# Nanobody substitutions against a Tdi1 domain protein

The target is the T6SS immunity protein Tdi1 C-terminal domain-containing protein from Planctomycetia.

Target sequence: MEITLNDLTINPEGIDIDELLNDWAWAMPEPMRPVLLTALGDLFAQGESGAVYFIDVIEGDIRPVAEDGSTFEELLSDTEFVTDHLFPARVVELRDAGIELEANQVYSHQQPLVLGGSDELENYETSEVSVYISILGQIHEQVKDLPEGTVISDVEIEDIE

Starting nanobody, numbered sequentially along the chain: QLQLVESGGGLVQPGGSLRLSCEASGFTFSSSNNYWYRQAPGKQRELVALIYDRGLVDLADSVKGRFTISRDNAKNTVYLQMNSLRPEDTAIYYCVTRLGSGKTGPDYWGKGTPVTVSS

Here is the predicted structure of the unmutated complex.
């Protein structure tokens, strides 16, 4: 099976892009707007500065990857960049396991990794992208200041809407 | 380049304690997820403990209450404190690091340090 960039991303049609990152404001170095949504629920967003950031919803991390949109567009042709951010091997593995994405869905963990879930196929499902990104933003916000060494099973997550 | 060196393994009586260390070179633990795996003879490798780059930890059910994972970023070292050791804890213990994203980033494995729990 040959995999393309279209297989590694999702169509933003029908998604409220302007509201997508509301629960990630606590992590943002600047205001930003999504420019590419990935099949695994991460995304790229462009800041008001023009810089493009990668928002890793699994790790709860936002980092710059390109200084402008044209540089970012060039990176999407770079095999190493695509491998490291879009995870084509994992997407193929999930499709081969029979997990198919419907419109506005992403592959998601049944139990988030930050809360002790595994990165095994058995812990994967699909979720509506807006709900998934919102939930992970709220979870990471609640755990970001917990003391080092806090055991995940002792953590109580509150008020997820 | 990137290396992981485990130490602290050995022979110990049931109920005893050991502290395993994993020292990294070529990268910094504070921006990676760090794992301890073990493999007993004839068995599959199993995850024992992990510490996320943000410092949250998780432990396998079989070792909860007995083992603790920690790190010292100044020494670039991850530790596994193993208390109340049982014969079933006998295994080669491996330090593993995953850089970058936690989904499919490359795993780097140490050579392992053997632990034997026996009277």
């Amino acid at each position: 099976m040959e995999i393309t960039l279209n297989d590694l991303t999702i169509n933003p049609e029908g998604i409220d892009i302007d509201e997508l990152l509301n629960d990630w404001a606590w992590a943002m170095p600047e205001p930003m707007r999504p420019v590419l949504l990935t099949a695994l629920g991460d995304l790229f967003a462009q800041g008001e500065s023009g810089a493009v950031y990668f928002i890793d919803v699994i790790e709860g991390d936002i980092r710059p990857v390109a200084e402008d949109g044209s540089t970012f567009e060039e990176l999407l042709s770079d095999t190493e960049f695509v491998t490291d951010h879009l995870f084509p091997a994992r997407v193929v593995e999930l499709r081969d396991a029979g997990i198919e994405l419907e419109a506005n869905q992403v592959y998601s963990h049944q139990q988030p990794l930050v809360l002790g879930g595994s990165d095994e196929l058995e812990n994967y499902e699909t979720s509506e992208v807006s709900v998934y990104i919102s939930i992970l933003g709220q979870i990471h916000e609640q755990v970001k200041d917990l003391p080092e060494g806090t055991v995940i099973s002792d953590v109580e997550i509150e008020d997820i809407e | 380049q990137l290396q992981l060196v485990e130490s602290g393994g050995g022979l110990v009586q049931p109920g005893g304690s050991l502290r395993l260390s994993c020292e990294a070179s070529g990268f910094t633990f504070s921006s990676s997820n760090n794992y301890w795996y073990r493999q007993a003879p004839g068995k599959q490798r199993e995850l024992v403990a992990l510490i996320y780059d943000r410092g949250l930890v998780d432990l396998a059910d079989s070792v909860k209450g007995r083992f603790t994972i920690s790190r010292d970023n100044a020494k670039n070292t991850v530790y596994l404190q193993m208390n109340s050791l049982r014969p079933e804890d006998t295994a080669i213990y491996y330090c593993v690091t995953r850089l970058g994203s936690g989904k499919t980033g490359p795993d780097y494995w140490g050579k392992g340090t053997p632990v034997t729990v026996s009277s």

All structures and effects described here are computed predictions, unconfirmed by experiment.

## G55I + S101N

G55I + S101N is predicted to destabilize the complex relative to the starting design. In CDR2, G55 makes a backbone hydrogen bond with target G149, while S101 in CDR3 hydrogen-bonds to target D56. The variant has no reliable pose. Branched isoleucine may resist a backbone shape that glycine allows, but either substitution could be responsible.

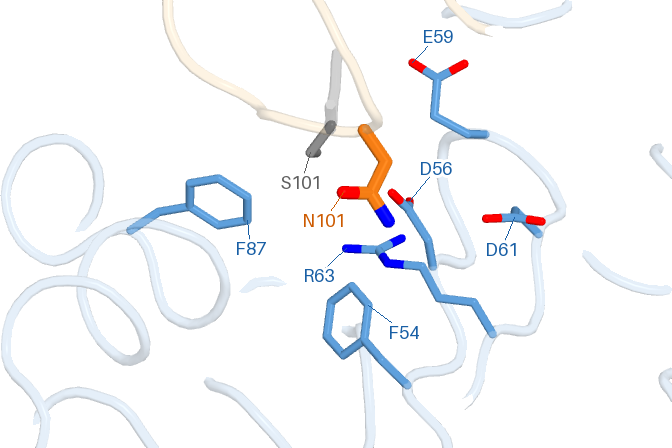
S101N overlaid on the earlier pose near target D56 and E59, with the old side chain gray, the new one orange and target residues blue. Only one of the repeated predictions is pictured each time, with dashes for its possible hydrogen bonds; the text goes by what most predictions agree on, which may be fewer bonds.

## V57T + G102Q

V57T + G102Q is also predicted to destabilize the complex, so the starting design remains the running best. Binder V57 rests against target G149 and V151 and pairs its backbone with T150 and I152, while the G102 backbone bonds to target E59. The new contacts are uncertain. Threonine's hydroxyl may suit the nonpolar contact poorly, or glutamine may crowd CDR3.

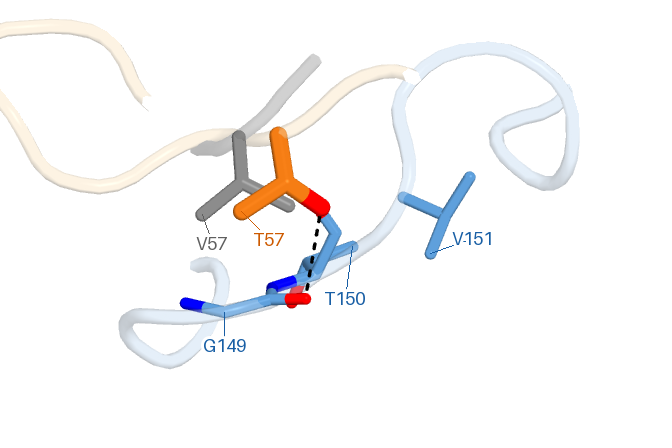
V57T beside target G149, T150 and V151.

## T104G

T104G is predicted to stabilize the complex and becomes the running best. Threonine at this CDR3 position lies against target R90, whereas glycine makes a backbone hydrogen bond to target D119. Nearby, G102 gains a bond to target Y124 and K103 reaches target L40, although I51 loses contact with target E148. Removing the branched side chain probably lets the loop settle where its backbone can meet polar partners.

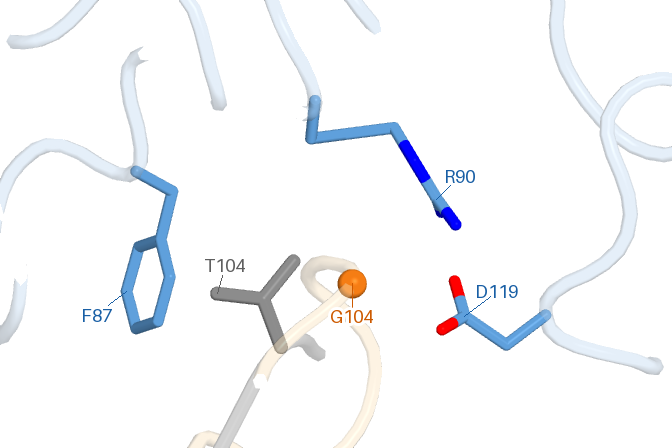
T104G with target F87, R90 and D119.

## L56H

On the T104G background, L56H is predicted to destabilize the complex strongly. The CDR2 leucine sits against target L146, T150 and I152, and the histidine variant cannot be placed with confidence. A polar ring is probably a poor match for this largely hydrophobic patch.

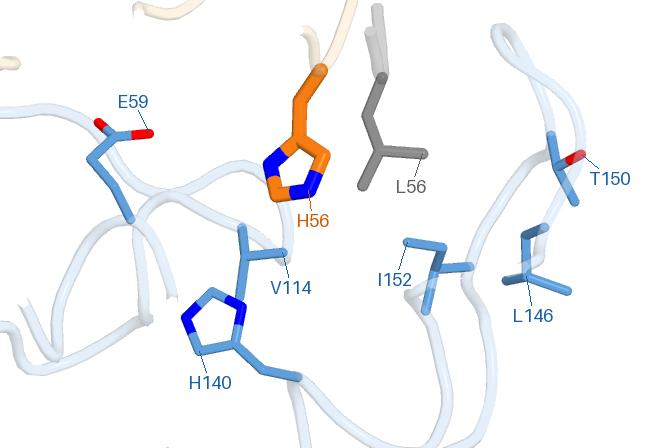
L56H among target V114, L146, T150 and I152.

## G102L

A large destabilization is predicted for G102L. In the running best, the G102 backbone hydrogen-bonds to target H109 and Y124; with leucine, no dependable pose emerges. Those bonds may require a close approach or a backbone turn that a side chain obstructs.

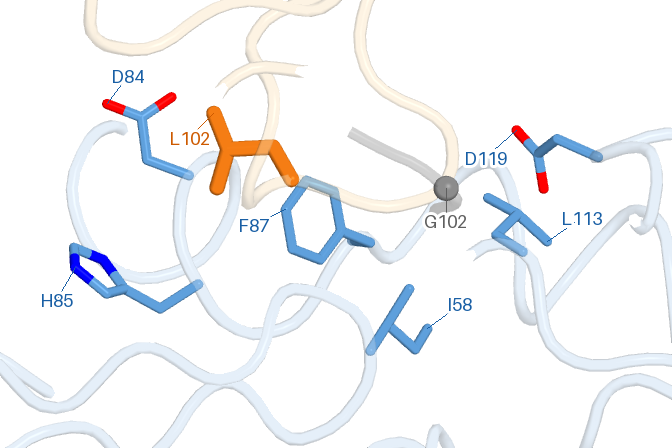
G102L overlaid on the earlier pose near target I58, F87, L113 and D119.

## L56V + V57R

L56V + V57R is predicted to destabilize the complex severely. The original pair covers target L146 and the stretch from G149 to I152, while the variant's placement is unresolved. Valine may be too short to replace leucine, and arginine brings charge to a nonpolar contact, but their effects cannot be separated.

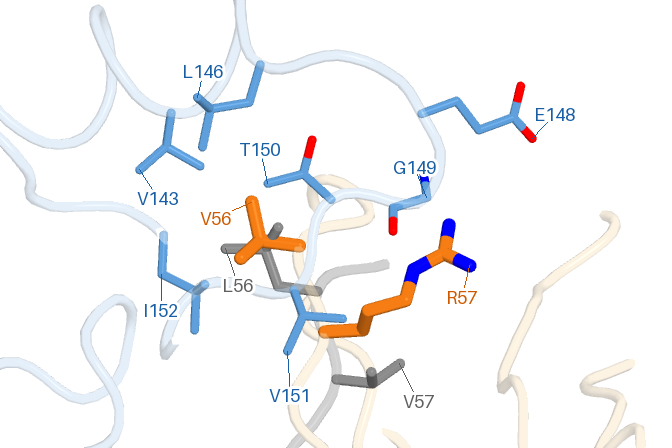
L56V + V57R near target L146, T150, V151 and I152.

## G100S + G102N

Together, G100S + G102N are predicted to destabilize the complex greatly. Binder G100 only grazes target F87, whereas G102 bonds to target H109 and Y124. No trustworthy pose shows what replaces these contacts. The result fits a need for glycine at 102, though serine at 100 may contribute.

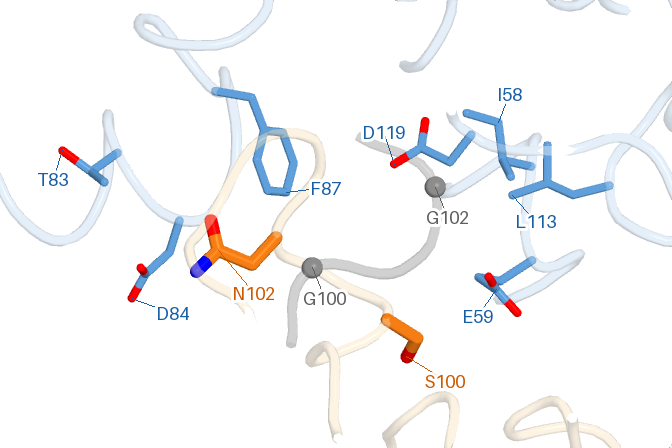
G100S + G102N overlaid on the earlier pose near target E59, F87 and D119.

## G105Y

G105Y is predicted to destabilize the complex sharply. This CDR3 glycine has no consistent target contact and the variant has no clear pose, so contacts do not explain the loss. The loop may need flexibility here or lack room for a ring.

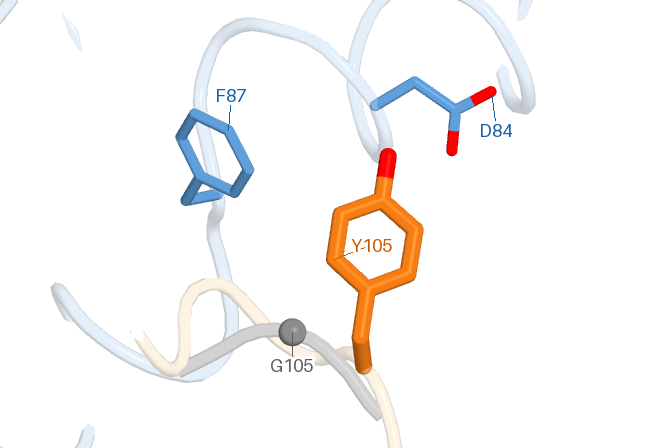
G105Y near target D84 and F87.

## S101L + K103R

S101L + K103R is predicted to destabilize the complex. Where serine brushes target I58 and E59, leucine packs against both and against L113. Arginine keeps lysine's salt bridges to target D42 and D56 and its contacts with I58 and F87, but no longer touches L40. Its broader charged group may fit this acidic site less well, or leucine may shield target E59 from water unfavorably.

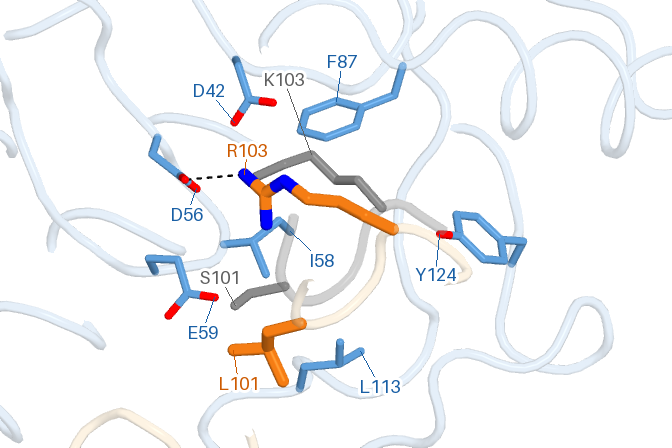
S101L + K103R with target D42, D56, I58, E59 and L113.

## R54Y + K103R

The prediction for R54Y + K103R is a less stable complex. In CDR2, R54 hydrogen-bonds to the backbone of target E59 and G60; tyrosine instead lies against E59 and V114 and bonds to the L113 backbone. R103 retains the salt bridges, but G102 loses its bond to target Y124, and binder D53 approaches the like-charged target D61. Either shift could outweigh the added packing.

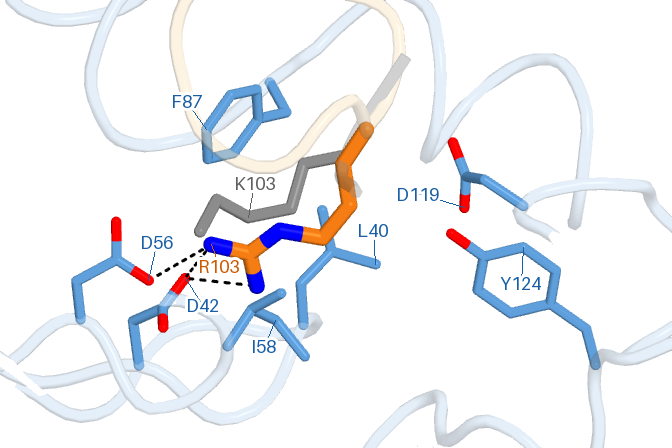
K103R near target D42, D56, F87 and Y124.

## Y52L + G100N

Y52L + G100N is predicted to stabilize the complex, and both join T104G in the running best. Y52 in CDR2 touches target L113 and I152 and bonds to the L113 backbone. Leucine exchanges L113 for V114 and keeps I152, while N100 makes no persistent contact. Elsewhere, R54 gains a hydrogen bond to target H140 and I51 regains target E148. A smaller hydrophobic residue may seat CDR2 better, although asparagine could help by shaping CDR3.

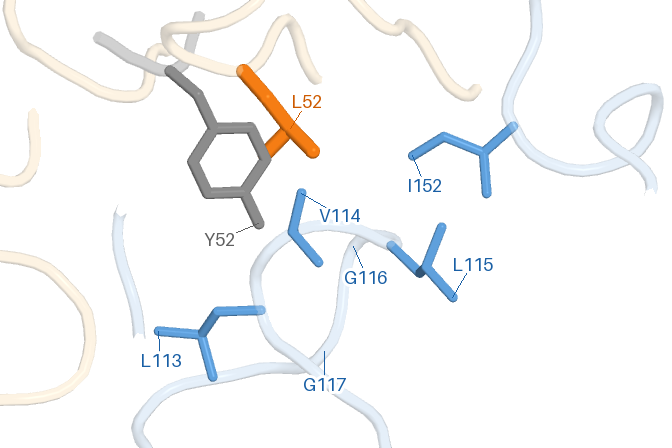
Y52L beside target L113, V114 and I152.

## L56F + V57I

L56F + V57I leaves predicted stability about the same and is not carried forward. Phenylalanine keeps leucine's partners and adds target V114 and V143, while isoleucine reproduces valine's contacts. Other contacts shift both ways: D58 gains a bond to target S153, for example, but I51 and framework R71 stop packing against target E148. Both positions appear to tolerate somewhat larger hydrophobic residues without net benefit.

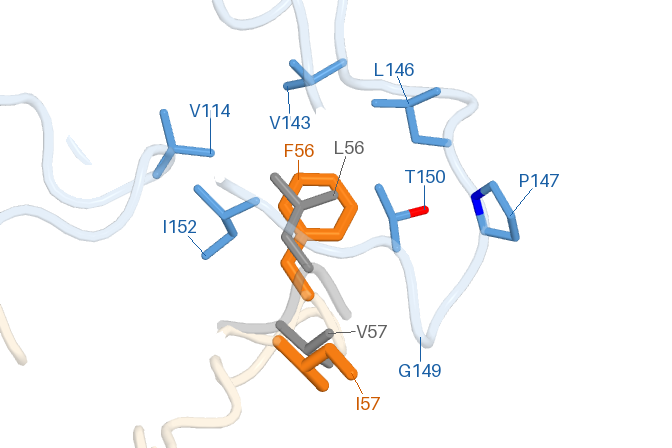
L56F + V57I with target V114, V143, L146 and I152.

## V57W

V57W is predicted to destabilize the complex heavily. Valine fits against target G149 and V151 beside the paired backbones, whereas tryptophan yields no credible pose. Since isoleucine appears tolerated, the much larger indole may keep those backbones apart.

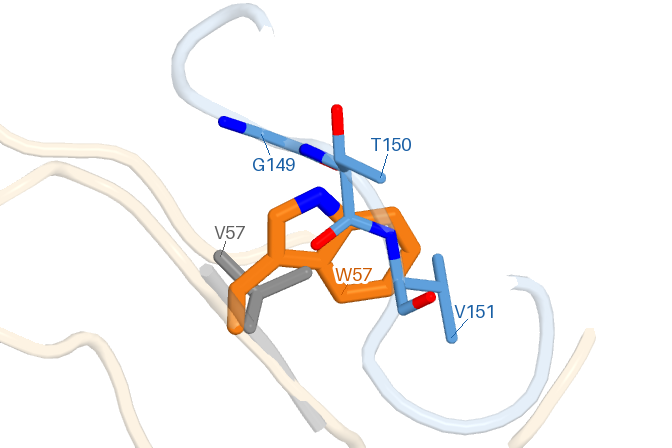
V57W overlaid on the earlier pose beside target G149, T150 and V151.

## N100S + K103R

With N100S + K103R, the complex is predicted to lose stability. Serine adds only a glancing contact with target E59. Arginine preserves the salt bridges, bonds to the backbone of target L40 and touches D119. However, the bonds from R54 to target H140 and from G102 to target Y124 disappear, suggesting that local gains come at a cost to the wider fit.

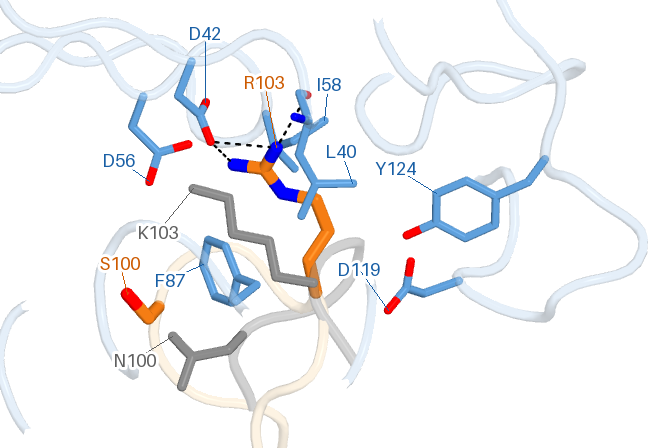
N100S + K103R with target L40, D42, D56 and D119.

## V57G

V57G is predicted to destabilize the complex strongly. The backbone bonds to target T150 and I152 survive, but packing against G149 and V151 is lost. Backbone pairing alone thus seems insufficient: valine probably supplies both nonpolar contact and a preference for the extended shape that pairing needs.

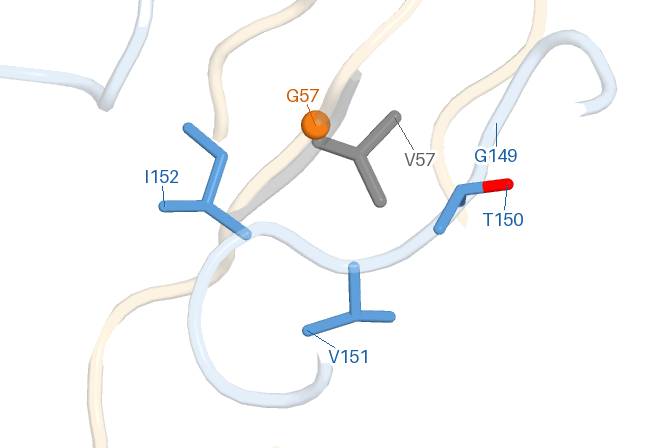
V57G beside target G149, T150, V151 and I152.

## R54Y + K103R with L52 and N100 present

On the current running best, R54Y + K103R is predicted to destabilize the complex greatly. Tyrosine packs against target V114, H140, V143 and K144 and keeps the H140 hydrogen bond, but gives up arginine's bonds to the E59 and G60 backbone. R103 bridges to target D42 but not D56, and G102 again loses target Y124. The missing salt bridge may help explain why the pair costs more here.

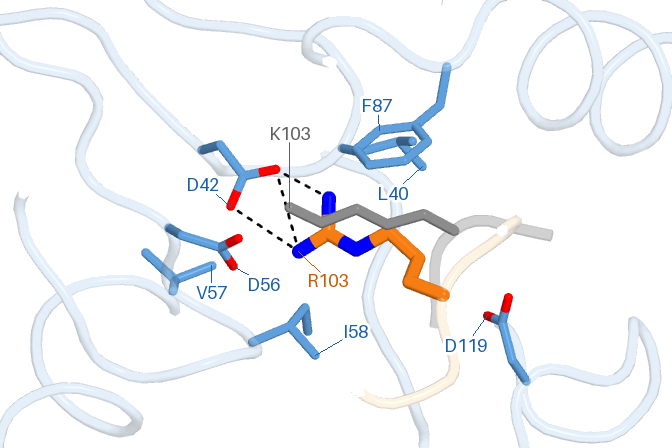
K103R near target D42, D56, I58 and F87.

## D53K + S101Q

D53K + S101Q is predicted to stabilize the complex, making this variant the running best. In CDR2, D53 sits near the similarly negative target E59, whereas lysine forms a salt bridge with target D61. Glutamine replaces serine's light contacts with packing against target L113, and L56 extends to target V143. Turning repulsion into attraction is a plausible cause, though neither substitution is tested alone.

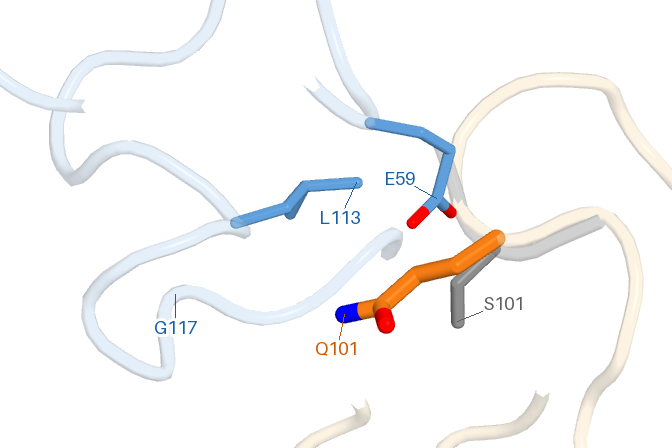
S101Q near target E59, L113 and G117.

## G55Y + D58Y

G55Y + D58Y is predicted to destabilize the complex severely and is not kept. Beforehand, G55 bonds to the backbone of target G149 and D58 skims target I152; afterwards, the pose is uncertain. As with G55I, losing glycine may distort CDR2, but both cases involve a second substitution.

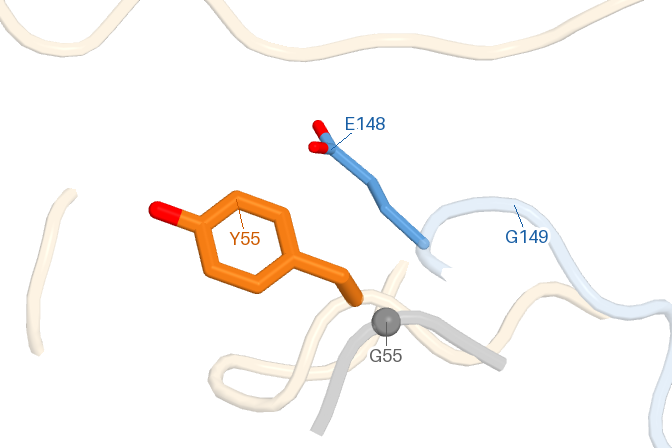
G55Y beside target E148 and G149.

## Y52L + D53K + G100N + S101Q + T104G

The best design overall carries these five substitutions. Its complex is predicted to be far more stable than the starting one, with moderate confidence in the modelled interface.

Final sequence: QLQLVESGGGLVQPGGSLRLSCEASGFTFSSSNNYWYRQAPGKQRELVALILKRGLVDLADSVKGRFTISRDNAKNTVYLQMNSLRPEDTAIYYCVTRLNQGKGGPDYWGKGTPVTVSS

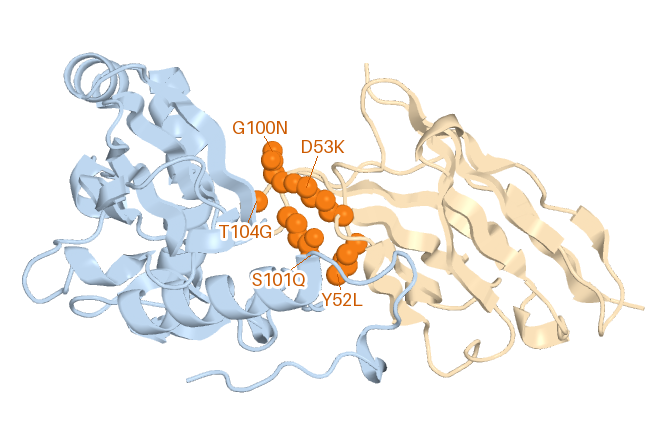
The whole final complex, with the target pale blue, the binder pale orange and side chains that differ from the start as orange spheres.

## What the predictions favor

In CDR2, the predictions favor backbone pairing with target G149, T150 and I152, supported by hydrophobic side chains. That means leucine at 56 and valine at 57, with phenylalanine plus isoleucine about equivalent, and probably glycine at 55. Around this core, L52 meets target V114, K53 pairs with target D61, R54 bonds to the backbone of target G60, and framework R71 pairs with target E148.

In CDR3, they favor lysine at 103, bridging target D42 and D56 while lying against I58 and F87. Glycines at 102, 104 and 105 appear to let the loop fit, and Q101 rests against target L113.

The predictions argue against histidine at 56, glycine or tryptophan at 57, and bulk at 102 or 105. Every variant with R103 also fares worse, though each carries another substitution. Extra packing seems a poor trade when it displaces the existing hydrogen bonds and salt bridges.